Designing a minibinder against 4-carboxymuconolactone decarboxylase

The target was 4-carboxymuconolactone decarboxylase from Alphaproteobacteria.

Target sequence: MDDKDRYDAGMKVRRGVLGDAHVDRSLTKISDFNGDFQNFITRYAWGEVWTDTTLDRKTRSCMVLSTMIALNRIDEFKLHVKAAFNNGLTKDDIRAVIKQAAVYCGVPAGNSATHWAEEVFAQMEKDGHKF

Starting binder sequence: GSEELSAAIKAEPLADMRERAVEFEALLDEKDAPEGDRKAFERFRGYVEAGDLKNAQEALRRFLDESPALKDEVDDDTDPLLI

All structures and outcomes here were predicted rather than measured, and real binding may differ.

The first variant combined two binder swaps, Leu5→Phe and Val74→Arg, both in loops. Leu5 only grazed target Asp36, and Val74 had no consistent partner. Together the swaps were predicted to be advantageous, and this variant became the running best. Phe5 lay against target Ile30, Ser31 and Asp32, binder Ile9 gained a backbone hydrogen bond with target Asn39, and Arg74 remained unengaged. The broad ring may have covered the target loop better, although neither swap was tested alone.

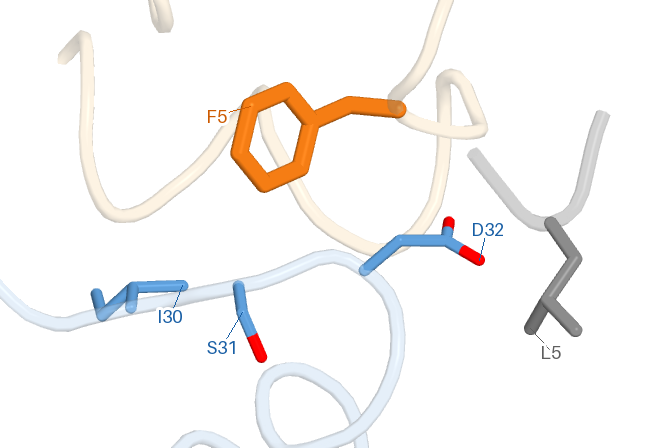
Leu5→Phe near target Ile30, Ser31 and Asp32, with the old binder overlaid on the new pose, the old side chain gray, the new one orange and target residues blue. Here and below, any dashes link polar atoms that lie close in one sampled model; the description keeps to bonds found in a majority of the models.

Asp16→Glu lengthened a side chain in binder helix 1 that touched target Met11 and formed a salt bridge with target Arg15. The swap was predicted to be advantageous and was carried forward. Glu16 kept both contacts and also reached target Leu27. Its extra methylene probably added nonpolar contact while preserving the charge pair.

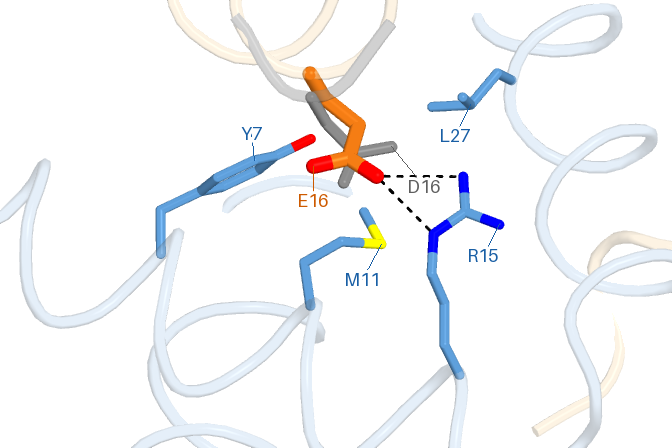
Asp16→Glu with target Tyr7, Met11, Arg15 and Leu27.

In binder helix 3, Gln57→Ala shortened a residue that rested on target Thr28 and hydrogen-bonded to the target backbone at Leu27 and Ile30. This was predicted to be tolerated without benefit, so the running best stood. Ala57 kept only the Thr28 contact, while binder Ser6 gained a backbone hydrogen bond with target Asp32 and binder Ile9 met target Asp36. These gains may have offset the lost bonds.

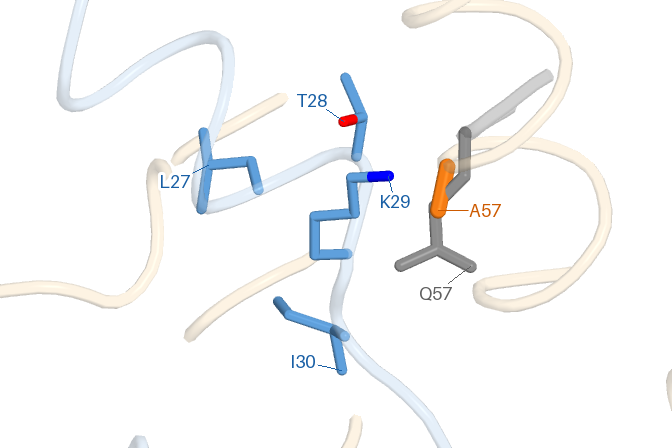
Gln57→Ala with target Leu27, Thr28, Lys29 and Ile30.

Asp75→Lys reversed the charge of a binder loop residue that brushed target His22 and Lys82. The predicted effect was neutral, and the swap was not kept. Lys75 found no lasting partner, suggesting that charge mattered little at this peripheral position.

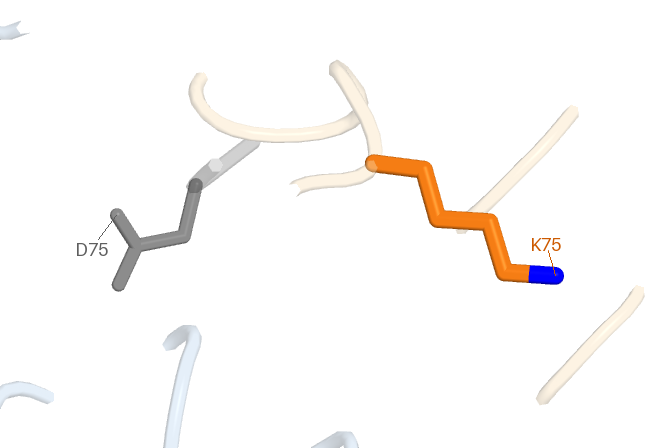
Binder Asp75→Lys, with the old binder overlaid on the new pose and no target residue near enough to draw.

In the binder's C-terminal tail, Leu82→Ile altered a residue that lay against target Asp75 and Glu76 and made a backbone hydrogen bond with target His22. It was predicted to be tolerated, leaving the running best unchanged. Ile82 retained those contacts and added target Leu79, while binder Glu73 formed a salt bridge with target Lys82. Either isomer apparently suited the site, and the added contacts brought no clear advantage.

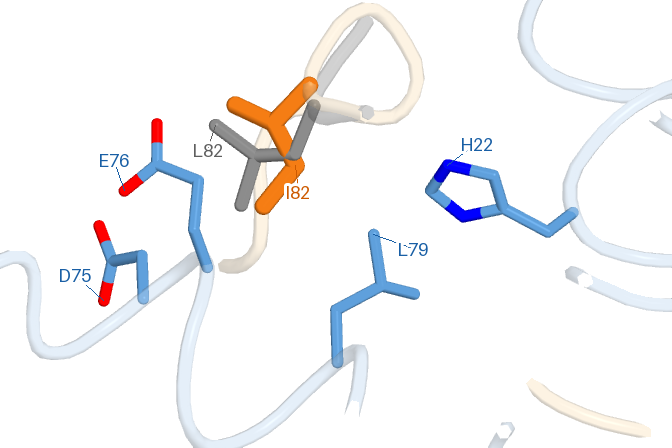
Leu82→Ile with target His22, Asp75, Glu76 and Leu79.

Leu53→Phe enlarged a residue in binder helix 3 that had no regular contact with the target. Predicted to be advantageous, it joined the running best. Phe53 reached target Ile30, which binder Phe5 also touched. The ring probably spanned a gap that leucine could not, shielding more of this hydrophobic side chain from water.

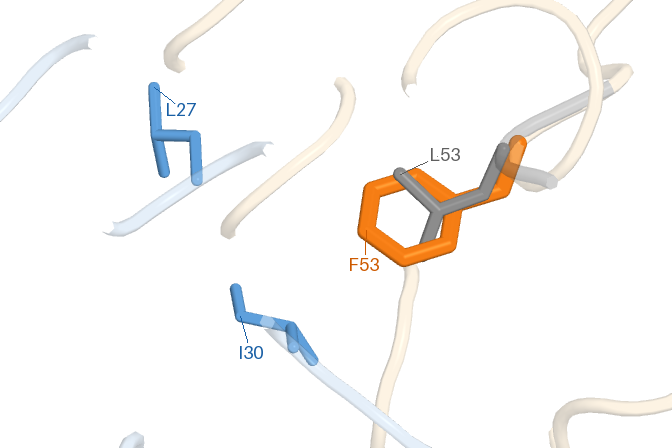
Leu53→Phe with target Leu27 and Ile30.

Glu12→Tyr replaced an acid in binder helix 1 that touched target Lys4 and Tyr7 and paired with target Arg43, but also sat near the negative target Asp8. The prediction was neutral, so Glu12 stayed. Tyr12 lay against target Asp3, Lys4 and Tyr7. Losing the salt bridge may have been balanced by broader contact and relief from repulsion.

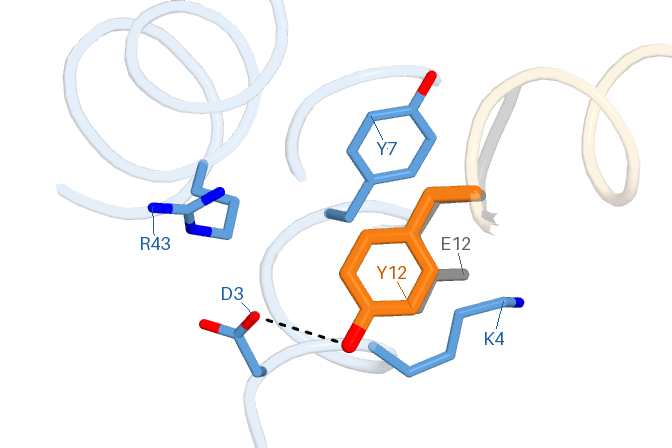
Glu12→Tyr with target Asp3, Lys4, Tyr7 and Arg43.

Glu73→Ile removed a binder loop charge that rested on target Ala21, close to the similarly charged target Asp24. The swap was predicted to be tolerated but was not adopted. Ile73 only skimmed Ala21, while binder Asp75 settled against target Ala21 and His22. Any repulsion relieved here was probably minor.

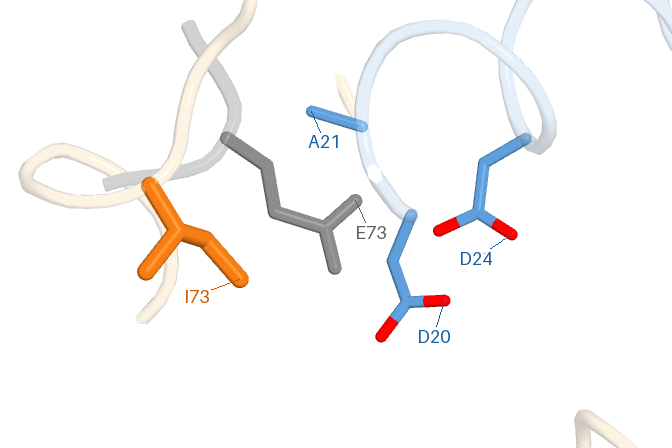
Glu73→Ile with target Asp20, Ala21 and Asp24.

Asp75→Glu lengthened the binder loop acid that now lay near target Asp127. No appreciable change was predicted, and the running best held. Glu75 had no stable contact, although binder Pro13 met target Tyr7 elsewhere. As with lysine, the result suggested that this position contributed little.

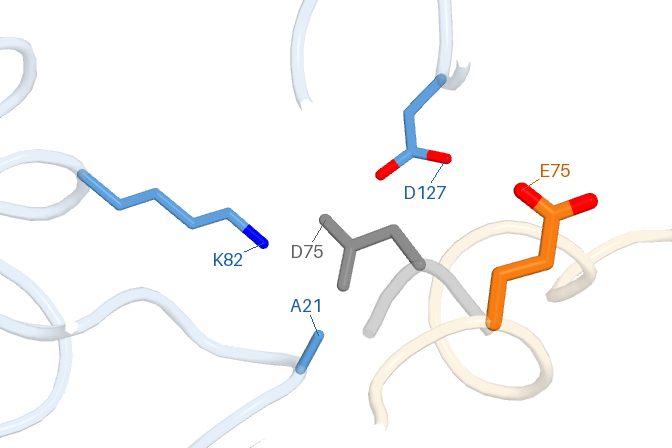
Binder Asp75→Glu with target Ala21, Lys82 and Asp127.

Next door in the binder loop, Asp76→Glu extended a residue with no persistent target partner. It too was predicted to be neutral and was set aside. Binder Glu73 no longer sat near target Asp24, but Glu76 still engaged nothing, which probably explained the indifference.

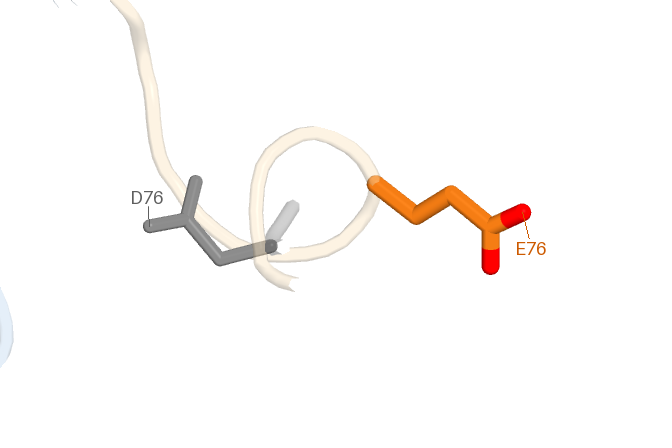
Binder Asp76→Glu, with the old binder overlaid on the new pose and no target residue within drawing range.

Another variant paired Arg20→Glu in binder helix 1 with Asp79→Thr in the tail. Arg20 formed salt bridges with target Asp20 and Asp24 despite the nearby positive target Arg15, while Asp79 lightly touched target His22. The pair was predicted to be severely damaging and was discarded. Glu20 gained a salt bridge with Arg15 but lost those to the aspartates and faced Asp24 with a like charge. Thr79 still only brushed His22, and binder Leu82 lost contact with target Glu76. A new salt bridge between binder Lys10 and target Asp32 did not rescue the variant. Charge reversal beside the acidic patch was the likelier cause, but the swaps were not separated.

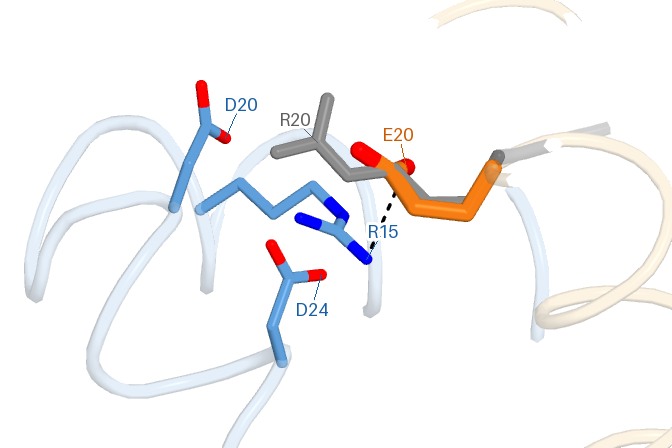
Binder Arg20→Glu with target Arg15, Asp20 and Asp24.

Asp65→Thr and Asp76→Asn together neutralized two binder acids. Asp65, in helix 3, formed a salt bridge with target Arg25, whereas Asp76 in the loop was unengaged. The combination was predicted to be tolerated, and neither swap was retained. Thr65 lost touch with the target, Asn76 grazed Arg25, and binder Thr78 gained a backbone hydrogen bond with that arginine, perhaps compensating for the missing bridge.

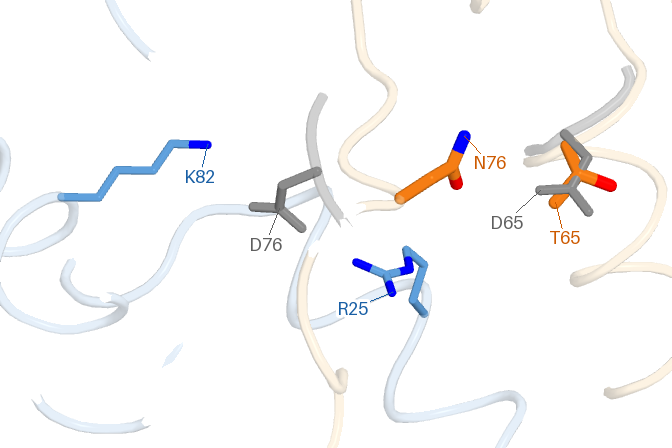
Asp65→Thr and Asp76→Asn with target Arg25 and Lys82.

Phe24→Gln put a polar side chain in binder helix 1, replacing a ring that made only glancing contact with target Asp24. This swap was predicted to be damaging, and Phe24 remained. Gln24 made no sustained target contact, and the interface changes did not explain the setback. The ring may instead have supported the binder's own fold.

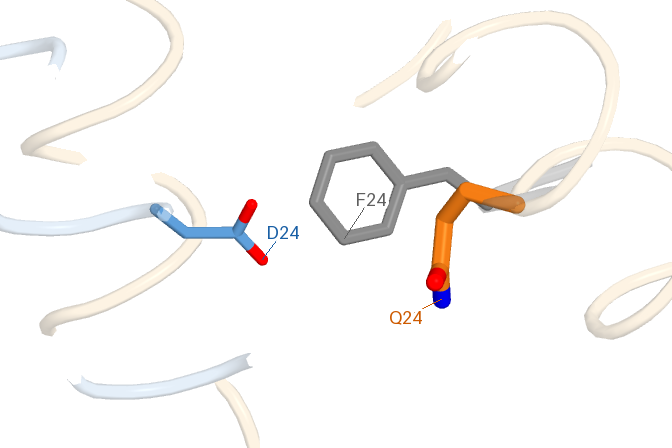
Binder Phe24→Gln beside target Asp24.

Arg61→Lys exchanged basic residues where binder helix 3 leaned on target Thr28. With a neutral prediction, it did not displace the running best. Lys61 kept that contact, binder Phe24 rested more fully on target Asp24, and binder Leu64 gained a backbone hydrogen bond with target Arg25. Either long side chain seemed able to cover the threonine.

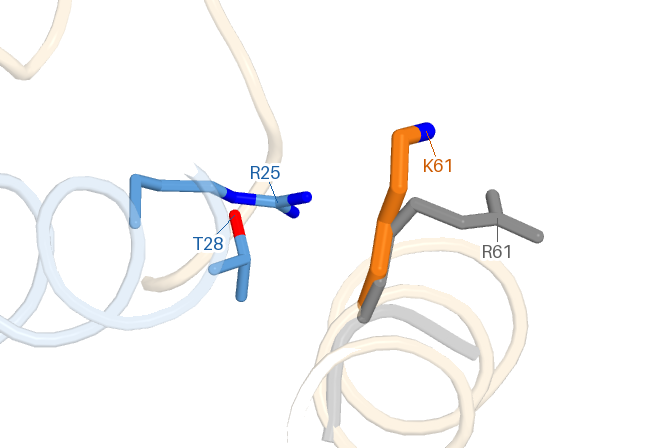
Arg61→Lys with target Arg25 and Thr28.

Ile83→Tyr changed the binder's terminal residue, which nestled against target Ile41 and Trp46 and made a backbone hydrogen bond with target His80. The larger residue was predicted to be tolerated but was not carried forward. Tyr83 preserved those interactions and added target Ala45. The site apparently had room for a ring without favoring one.

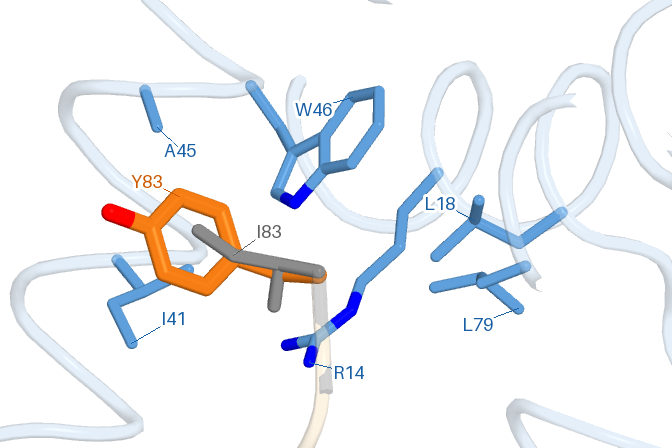
Ile83→Tyr with target Arg14, Leu18, Ile41, Ala45, Trp46 and Leu79.

Pro13→Lys replaced a compact residue in binder helix 1 that touched target Ile30. The variant was predicted to be damaging and was dropped. Lys13 still touched Ile30 and hydrogen-bonded to target Tyr7 and Asn39, while binder Glu12 and Glu16 also gained hydrogen bonds. However, binder Ile9 lost its backbone bond with Asn39, and Glu12 lost contact with target Lys4. Proline's rigidity may have maintained a local shape worth more than the new polar contacts.

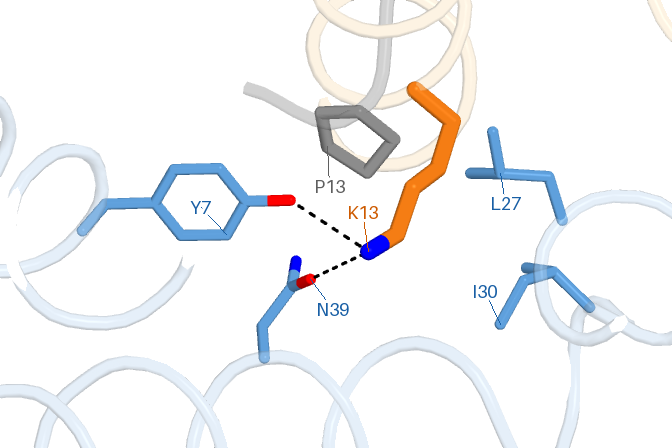
Pro13→Lys with target Tyr7, Leu27, Ile30 and Asn39.

The best design overall carried Leu5→Phe, Asp16→Glu, Leu53→Phe and Val74→Arg. It was predicted to be far better than the starting binder, with a confidently modelled interface.

Final binder sequence: GSEEFSAAIKAEPLAEMRERAVEFEALLDEKDAPEGDRKAFERFRGYVEAGDFKNAQEALRRFLDESPALKDERDDDTDPLLI

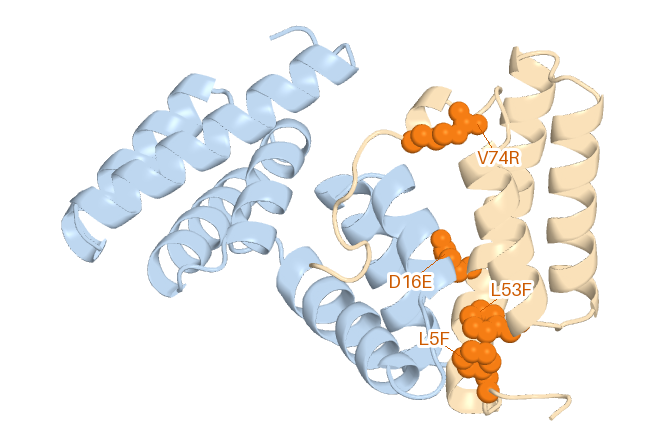
The final complex, with the target pale blue, the binder pale orange and side chains that differ from the start shown as orange spheres.

The predictions favored a binder that surrounded target Ile30 with nonpolar side chains: Phe53, Pro13 and probably Phe5, which was introduced only alongside Arg74. Along helix 1 they favored complementary charges with enough reach, placing binder Glu16 against target Arg15 and Leu27, and binder Arg20 against target Asp20 and Asp24. Binder helix 3 covered target Thr28 through residues 57, 60 and 61, and accepted alanine at 57 or lysine at 61. The binder tail from Pro80 to Ile83 supplied hydrophobic side chains and backbone hydrogen bonds with target His22 and His80, with some freedom of shape at 82 and 83. Swaps at binder loop positions 73, 75 and 76 offered little. The changes to avoid, by these predictions, were lysine at binder position 13, glutamine at 24 and, most of all, glutamate at 20 combined with threonine at 79, where the reversed charge was the main suspect.